# An antibody Fv against a bacterial DUF433 protein

The target is a bacterial DUF433 domain-containing protein, or one domain of it.

Target sequence: MKQKLVSISTDVLGGTPVFSGTRVPVQTFIEYIEGGHSIDDFLEGFPTVKRERLVAFLEEAKKRMTSRAA

Starting design: VH: QVQLQQSGPRLVRPSQTLSLTCAISGDSVNKRYVSWSWIRQSPSRGLEWLGRTQYVYGWTNDYAVSVKSRITVNPDTSRNQFTLQLNSVTPEDTALYYCARDSLRSPAFAIWGQGTLVTVSS VL: QSALTQPASVSGSPGQSITISCTGTSSDVGDLYYLSWYQQHPDKAPKVLLYENKPAHSGVSSRFSGSKSGNTASLTISGLQAEDQADYHCSSLDDKLLDVFGGGTKLTVL

Backbone model:
């Protein structure tokens, strides 16, 4: 993808993968969804993550999981 | 209400370690998604964030590049506090030191300690 | 030198509006991520006023407003009062999401 969606840096939460431009772990979003919470619940709790970025993240995950090797 | 109470020595000799403590009441140092920071202030440099500790998926630390080689911020869950250790101090480390709380939910320093003026001098 | 540049001092008379700027002078801070403004009275810790140009809590007077355009943020204080005499600091996260403060602005109420 043209824009970085996830960042990993030892300078941020010891290298925990975060949504780029935030200090919010990707794992926190996954735990919210697995715990039965909505995307709206997550965005209300972590407003530094924007909906457009979450949608792009999910679309990228779908693309990677459904893509076939050439 | 969350309150931060600082303690520690006010005079430190050059080359020694500056150590300060920030005691927390009304919150827990290991509260998930909360960060506990040290910030200092001097006339020449203004406010300068030094580092923080936070518990999310374990304990992690973030440190300012300028002090990364000399700083440690440690939580202490049994005493509900966190500490600053700044090694190998020089007179340039003379400053008013604050502890402060922010959150990964809303990264702004909403709660500050009272401040501790630390002088580094022979 | 601070990566966030503020004027050293600003003055105004009671009832006037004043504006304090905060400029990210390098690419590391030019986006002004999570911009915050703090008020600091003498011998007191800073108090957060604004976060992302909105009041940080319900106690912040509506006389304080913020804006951001390009690499410059502005704090505007309308209806200036004697109690507004203080130091004002901006802060932002850099491109590594580490905190940076501006050099501070001393506001004098004449």

The site is mostly loop, including target D11 to G14, G21 to P25 and F46 to T48, with helices supplying residues such as T28, E31 and G45. Binder residues are marked VH or VL and numbered sequentially along each chain; unmarked residues are the target's. All structures and binding effects here are computed, not measured.

## The VH loops and their VL neighbours

Q: VH V56 grazes P25, VH T60 rests on L13 and G14, and VH P107 lies against T48. Is VH V56->D + VH T60->Q + VH P107->R predicted to bind less or more avidly than the starting design?

A: Far less avidly, so the start remains the working design. The variant has no reliable placement, and no single change can be blamed.

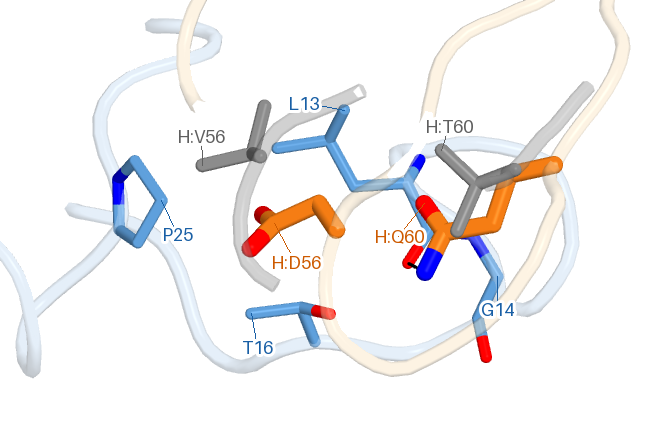
VH T60->Q and VH V56->D near L13, G14 and P25, with old side chains gray, new ones orange and target residues blue. Throughout, dashed lines are the polar contacts of just the one model drawn; the description keeps to bonds found in a majority of the models.

Q: VH Y33 hydrogen-bonds to T28 and lies against T28 and F46. If VH Y33->M were the only difference, would predicted binding stay the same?

A: No, it would decrease. Methionine still meets F46 but loses T28, probably because it lacks tyrosine's ring and hydrogen-bonding hydroxyl.

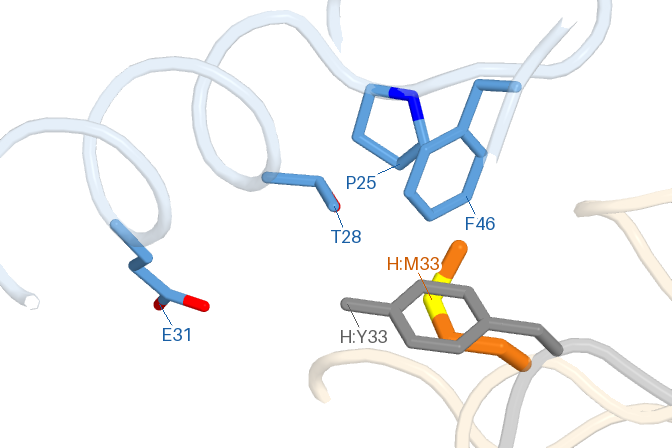
VH Y33->M with P25, T28, E31 and F46.

Q: VH R105 hydrogen-bonds to the G45 backbone and leans on F46, VH P107 meets T48, and VL K96 brushes D11 and V12. How does VH R105->Y + VH P107->Y + VL K96->F affect affinity?

A: Predicted affinity falls sharply, and the binding geometry becomes uncertain. The added rings may crowd the site, but their effects cannot be separated.

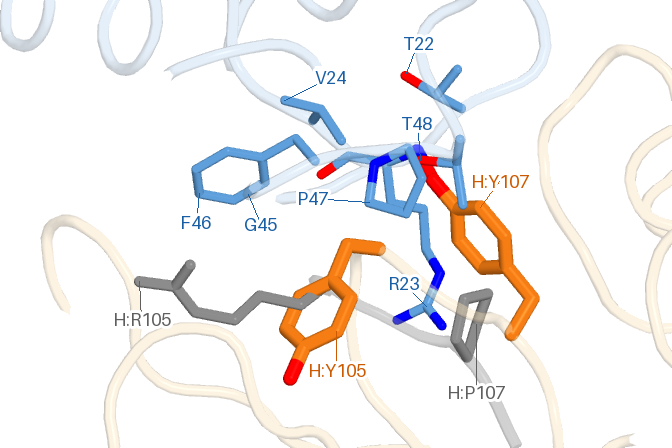
VH R105->Y and VH P107->Y near G45, F46, P47 and T48.

Q: VH S106, in CDR-H3, makes no lasting target contact. Should VH S106->N bind less or more avidly than the working design?

A: More avidly, by prediction, and it becomes the working design. Asparagine reaches P47, while VH S35 loses a hydrogen bond to R23. The longer side chain's reach may explain the gain.

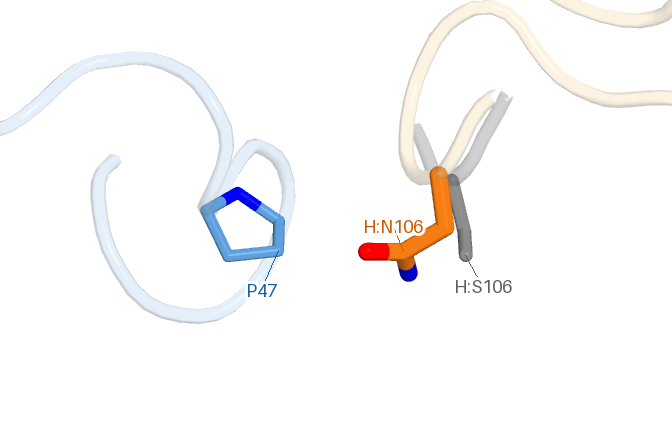
VH S106->N beside P47.

## Around target R23 and L13

Q: VH D102 forms a salt bridge with R23, VH L104 touches L13 and R23, and VL L97 nestles against V12, G21, T22 and R23. With VH D102->R + VH L104->R + VL L97->F, would binding stay the same?

A: No, predicted binding would drop steeply, with no dependable model of the complex. Repulsion between the new arginines and R23 is plausible, though no change is tested alone.

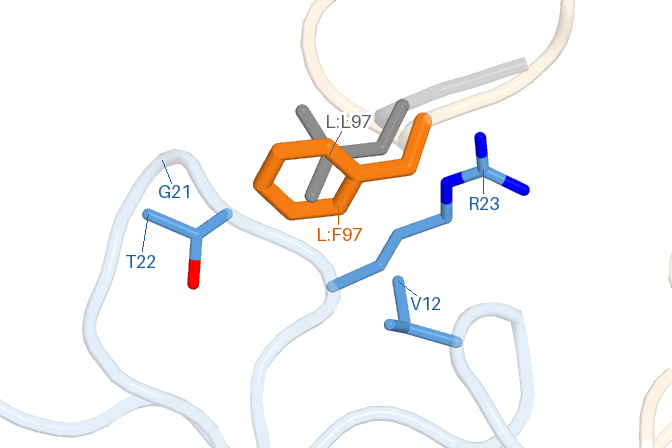
VL L97->F, laid onto the earlier design's pose, with V12, G21, T22 and R23.

Q: VH T60 touches L13 and G14, VH D102 pairs with R23, and VL D95 has no stable target contact. What does VH T60->S + VH D102->E + VL D95->S do to affinity?

A: Computed affinity decreases. VH S60 keeps L13 but loses G14, VH E102 retains the salt bridge, VL S95 stays unengaged, and VH V56 settles against L13. These contacts do not clearly explain the loss.

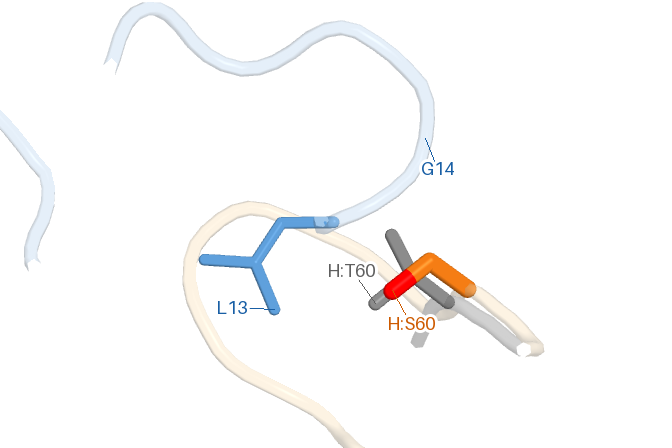
VH T60->S with L13 and G14.

Q: VH T60 sits on L13 and G14, VH L104 meets L13 and R23, and VL N53 makes no regular target contact. Would VH T60->S + VH L104->I + VL N53->G bind less or more avidly?

A: More avidly in the model, and all three changes enter the working design. VH I104 adds V24 to its neighbours, VH S60 keeps only L13, and VL G53 remains unengaged. VH S35 regains its bond to R23, and VH V56 meets L13. Isoleucine's branching may suit this nonpolar patch, but the credit belongs to the set.

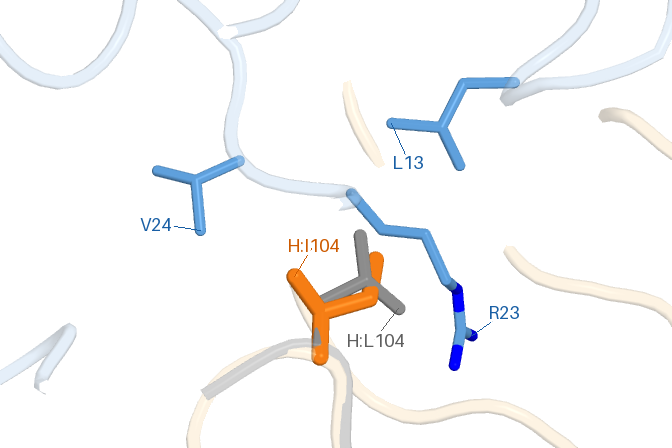
VH L104->I with L13, R23 and V24.

## From target E31 to the neighbouring loops

Q: VH R32 forms a salt bridge with E31, VH R105 holds G45 and F46, and VH N106 now only skims P47. Would VH R32->Y + VH R105->F + VH N106->V leave binding unchanged?

A: No, a large decrease is predicted, and the binder cannot be placed with confidence. Losing the arginines' polar interactions is a possible cause.

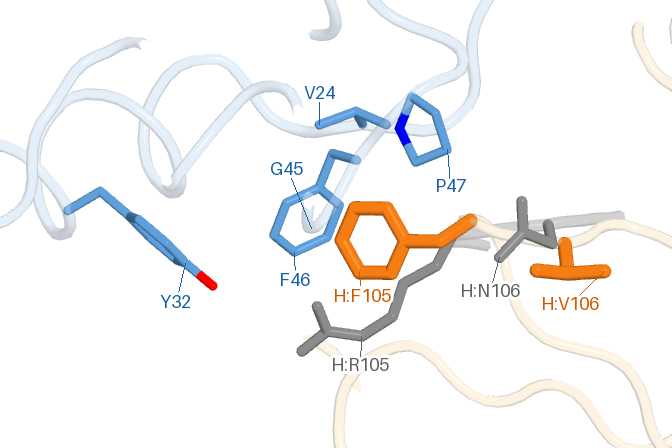
VH R105->F and VH N106->V, laid onto the earlier design's pose, near G45, F46 and P47.

Q: VH R32 pairs with E31 in the working design. What is the effect of VH R32->F alone?

A: Predicted affinity decreases greatly. Phenylalanine finds no lasting contact, presumably because a nonpolar ring offers little to the E31 carboxylate.

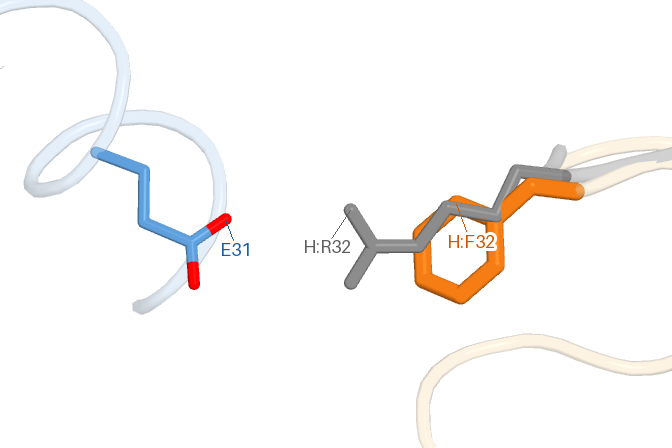
VH R32->F with E31.

Q: VH S60 touches L13, VH D102 pairs with R23, and VH I104 fits against L13, R23 and V24. Should VH S60->H + VH D102->Q + VH I104->Q bind less or more avidly?

A: Far less avidly, according to the prediction, which yields no trustworthy arrangement. Removing both a negative charge and a nonpolar side chain beside R23 may be responsible.

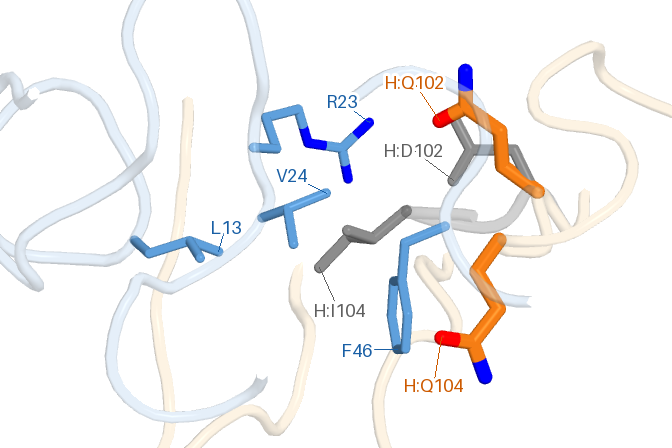
VH I104->Q and VH D102->Q, laid onto the earlier design's pose, with L13, R23 and V24.

Q: VH R105 bonds to the G45 backbone and rests on F46. If VH R105->E were the only difference, would binding remain the same?

A: No, modelled binding would weaken greatly. Glutamate keeps F46 but loses the G45 bond, although VH S103 gains a backbone hydrogen bond to R23. A likely reason is that a carboxylate cannot donate a hydrogen bond to a backbone carbonyl and may repel it.

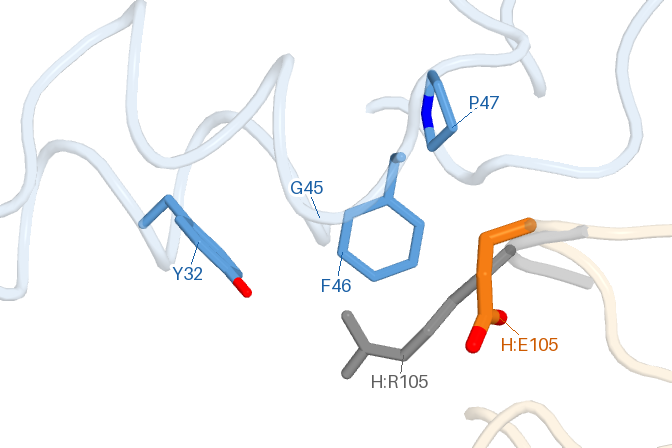
VH R105->E with Y32, G45, F46 and P47.

Q: Starting from the same arginine contacts with G45 and F46, how does VH R105->Q affect affinity?

A: Predicted affinity decreases, though less than with glutamate. Glutamine also keeps F46 and loses G45. It may be too short to make the bond, while its neutrality would spare it repulsion.

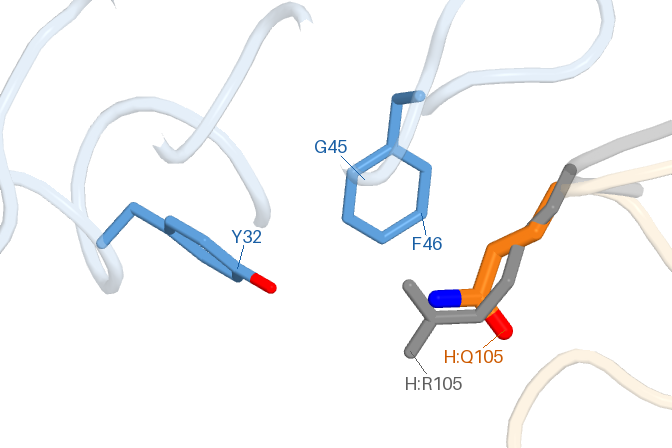
VH R105->Q with Y32, G45 and F46.

## CDR-L1 and CDR-H3

Q: VL Y34 hydrogen-bonds to the G21 backbone and touches T48. Would VL Y34->W bind less or more avidly?

A: Less avidly, as computed. Tryptophan lies against P47 and T48 but loses the G21 bond. Meanwhile VH D62 bonds to the L13 backbone and VH V56 leaves L13. The larger ring apparently cannot make up for the missing hydroxyl.

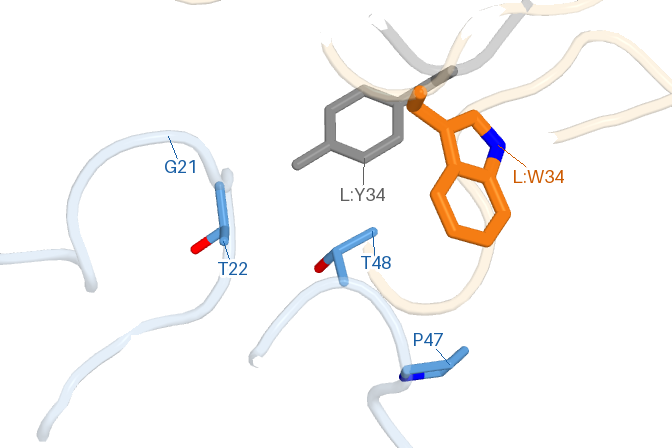
VL Y34->W with G21, T22, P47 and T48.

Q: VH A108 has no persistent contact with the target. With VH A108->Y alone, would binding stay the same?

A: No, it is predicted to increase, and the change joins the working design. Tyrosine has no persistent target contact either, so the contacts leave the gain unexplained.

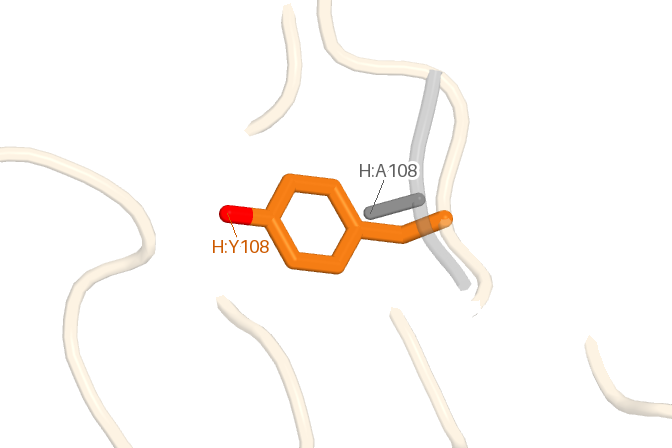
VH A108->Y, with no target residue close enough to draw.

Q: VH D102 makes its salt bridge with R23. What does VH D102->E do to affinity on its own?

A: No discernible effect is predicted, and the working design keeps aspartate. Glutamate preserves the bridge, though VH I104 loses L13 and V24. The position seems to tolerate extra length when the charge stays.

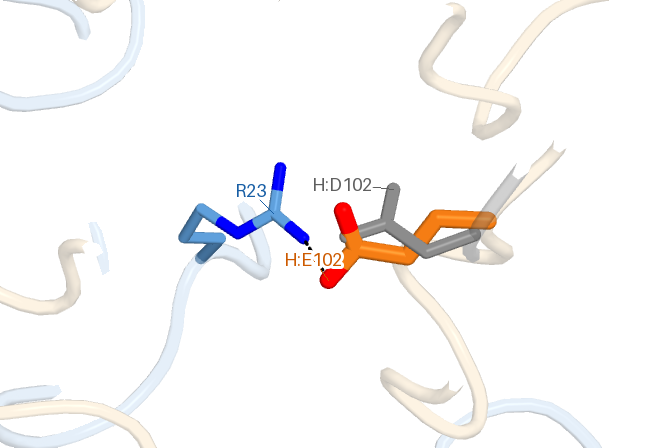
VH D102->E with R23.

Q: Given that pairing of VH D102 with R23, would VH D102->Q alone bind less or more avidly?

A: Far less avidly, by prediction. Glutamine only grazes R23, VH I104 loses L13 and V24, and VH P107 leaves T48. Since similarly sized glutamate is tolerated, the lost charge is the likely cause.

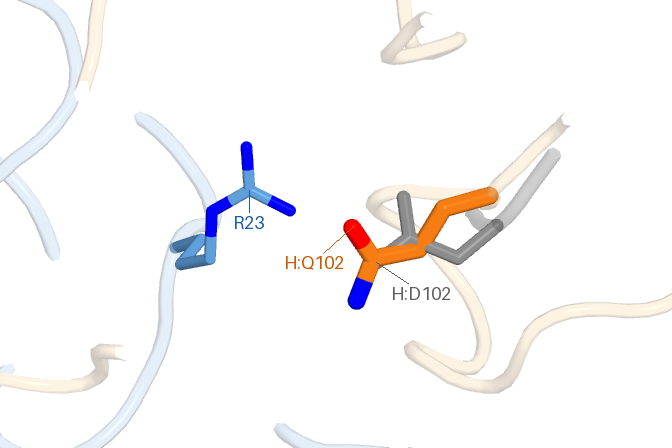
VH D102->Q with R23.

## The whole interface

The best design carries VH T60->S + VH L104->I + VH S106->N + VH A108->Y + VL N53->G. It is predicted to bind far better than the start, with a confidently modelled interface.

Final design: VH: QVQLQQSGPRLVRPSQTLSLTCAISGDSVNKRYVSWSWIRQSPSRGLEWLGRTQYVYGWSNDYAVSVKSRITVNPDTSRNQFTLQLNSVTPEDTALYYCARDSIRNPYFAIWGQGTLVTVSS VL: QSALTQPASVSGSPGQSITISCTGTSSDVGDLYYLSWYQQHPDKAPKVLLYEGKPAHSGVSSRFSGSKSGNTASLTISGLQAEDQADYHCSSLDDKLLDVFGGGTKLTVL

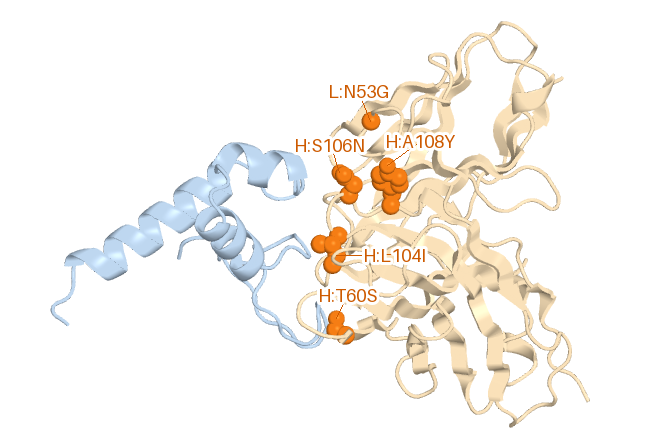
The final complex, with the target pale blue, the binder pale orange and side chains that differ from the start as orange spheres.

The predictions favor an acid at VH 102 facing R23, arginine at VH 105 for the G45 backbone, and tyrosines at VH 33 and VL 34 to bond with T28 and the G21 backbone. They also prefer arginine to phenylalanine at VH 32, although its E31 salt bridge is not evident in the final model.

Nonpolar side chains at VH 104 and VL 97 cover the patch around V12, L13 and V24, but are tested only in combinations. VH Y57 bonds to T28 and E31, and VH K68 pairs with D11; neither is varied. Asparagine at VH 106 and tyrosine at VH 108 are favored despite lacking firm target contacts in the final model.

The predictions argue against neutralizing VH 102, placing an acid at VH 105, or trading the hydrogen-bonding tyrosines and arginines for side chains that merely rest against the target.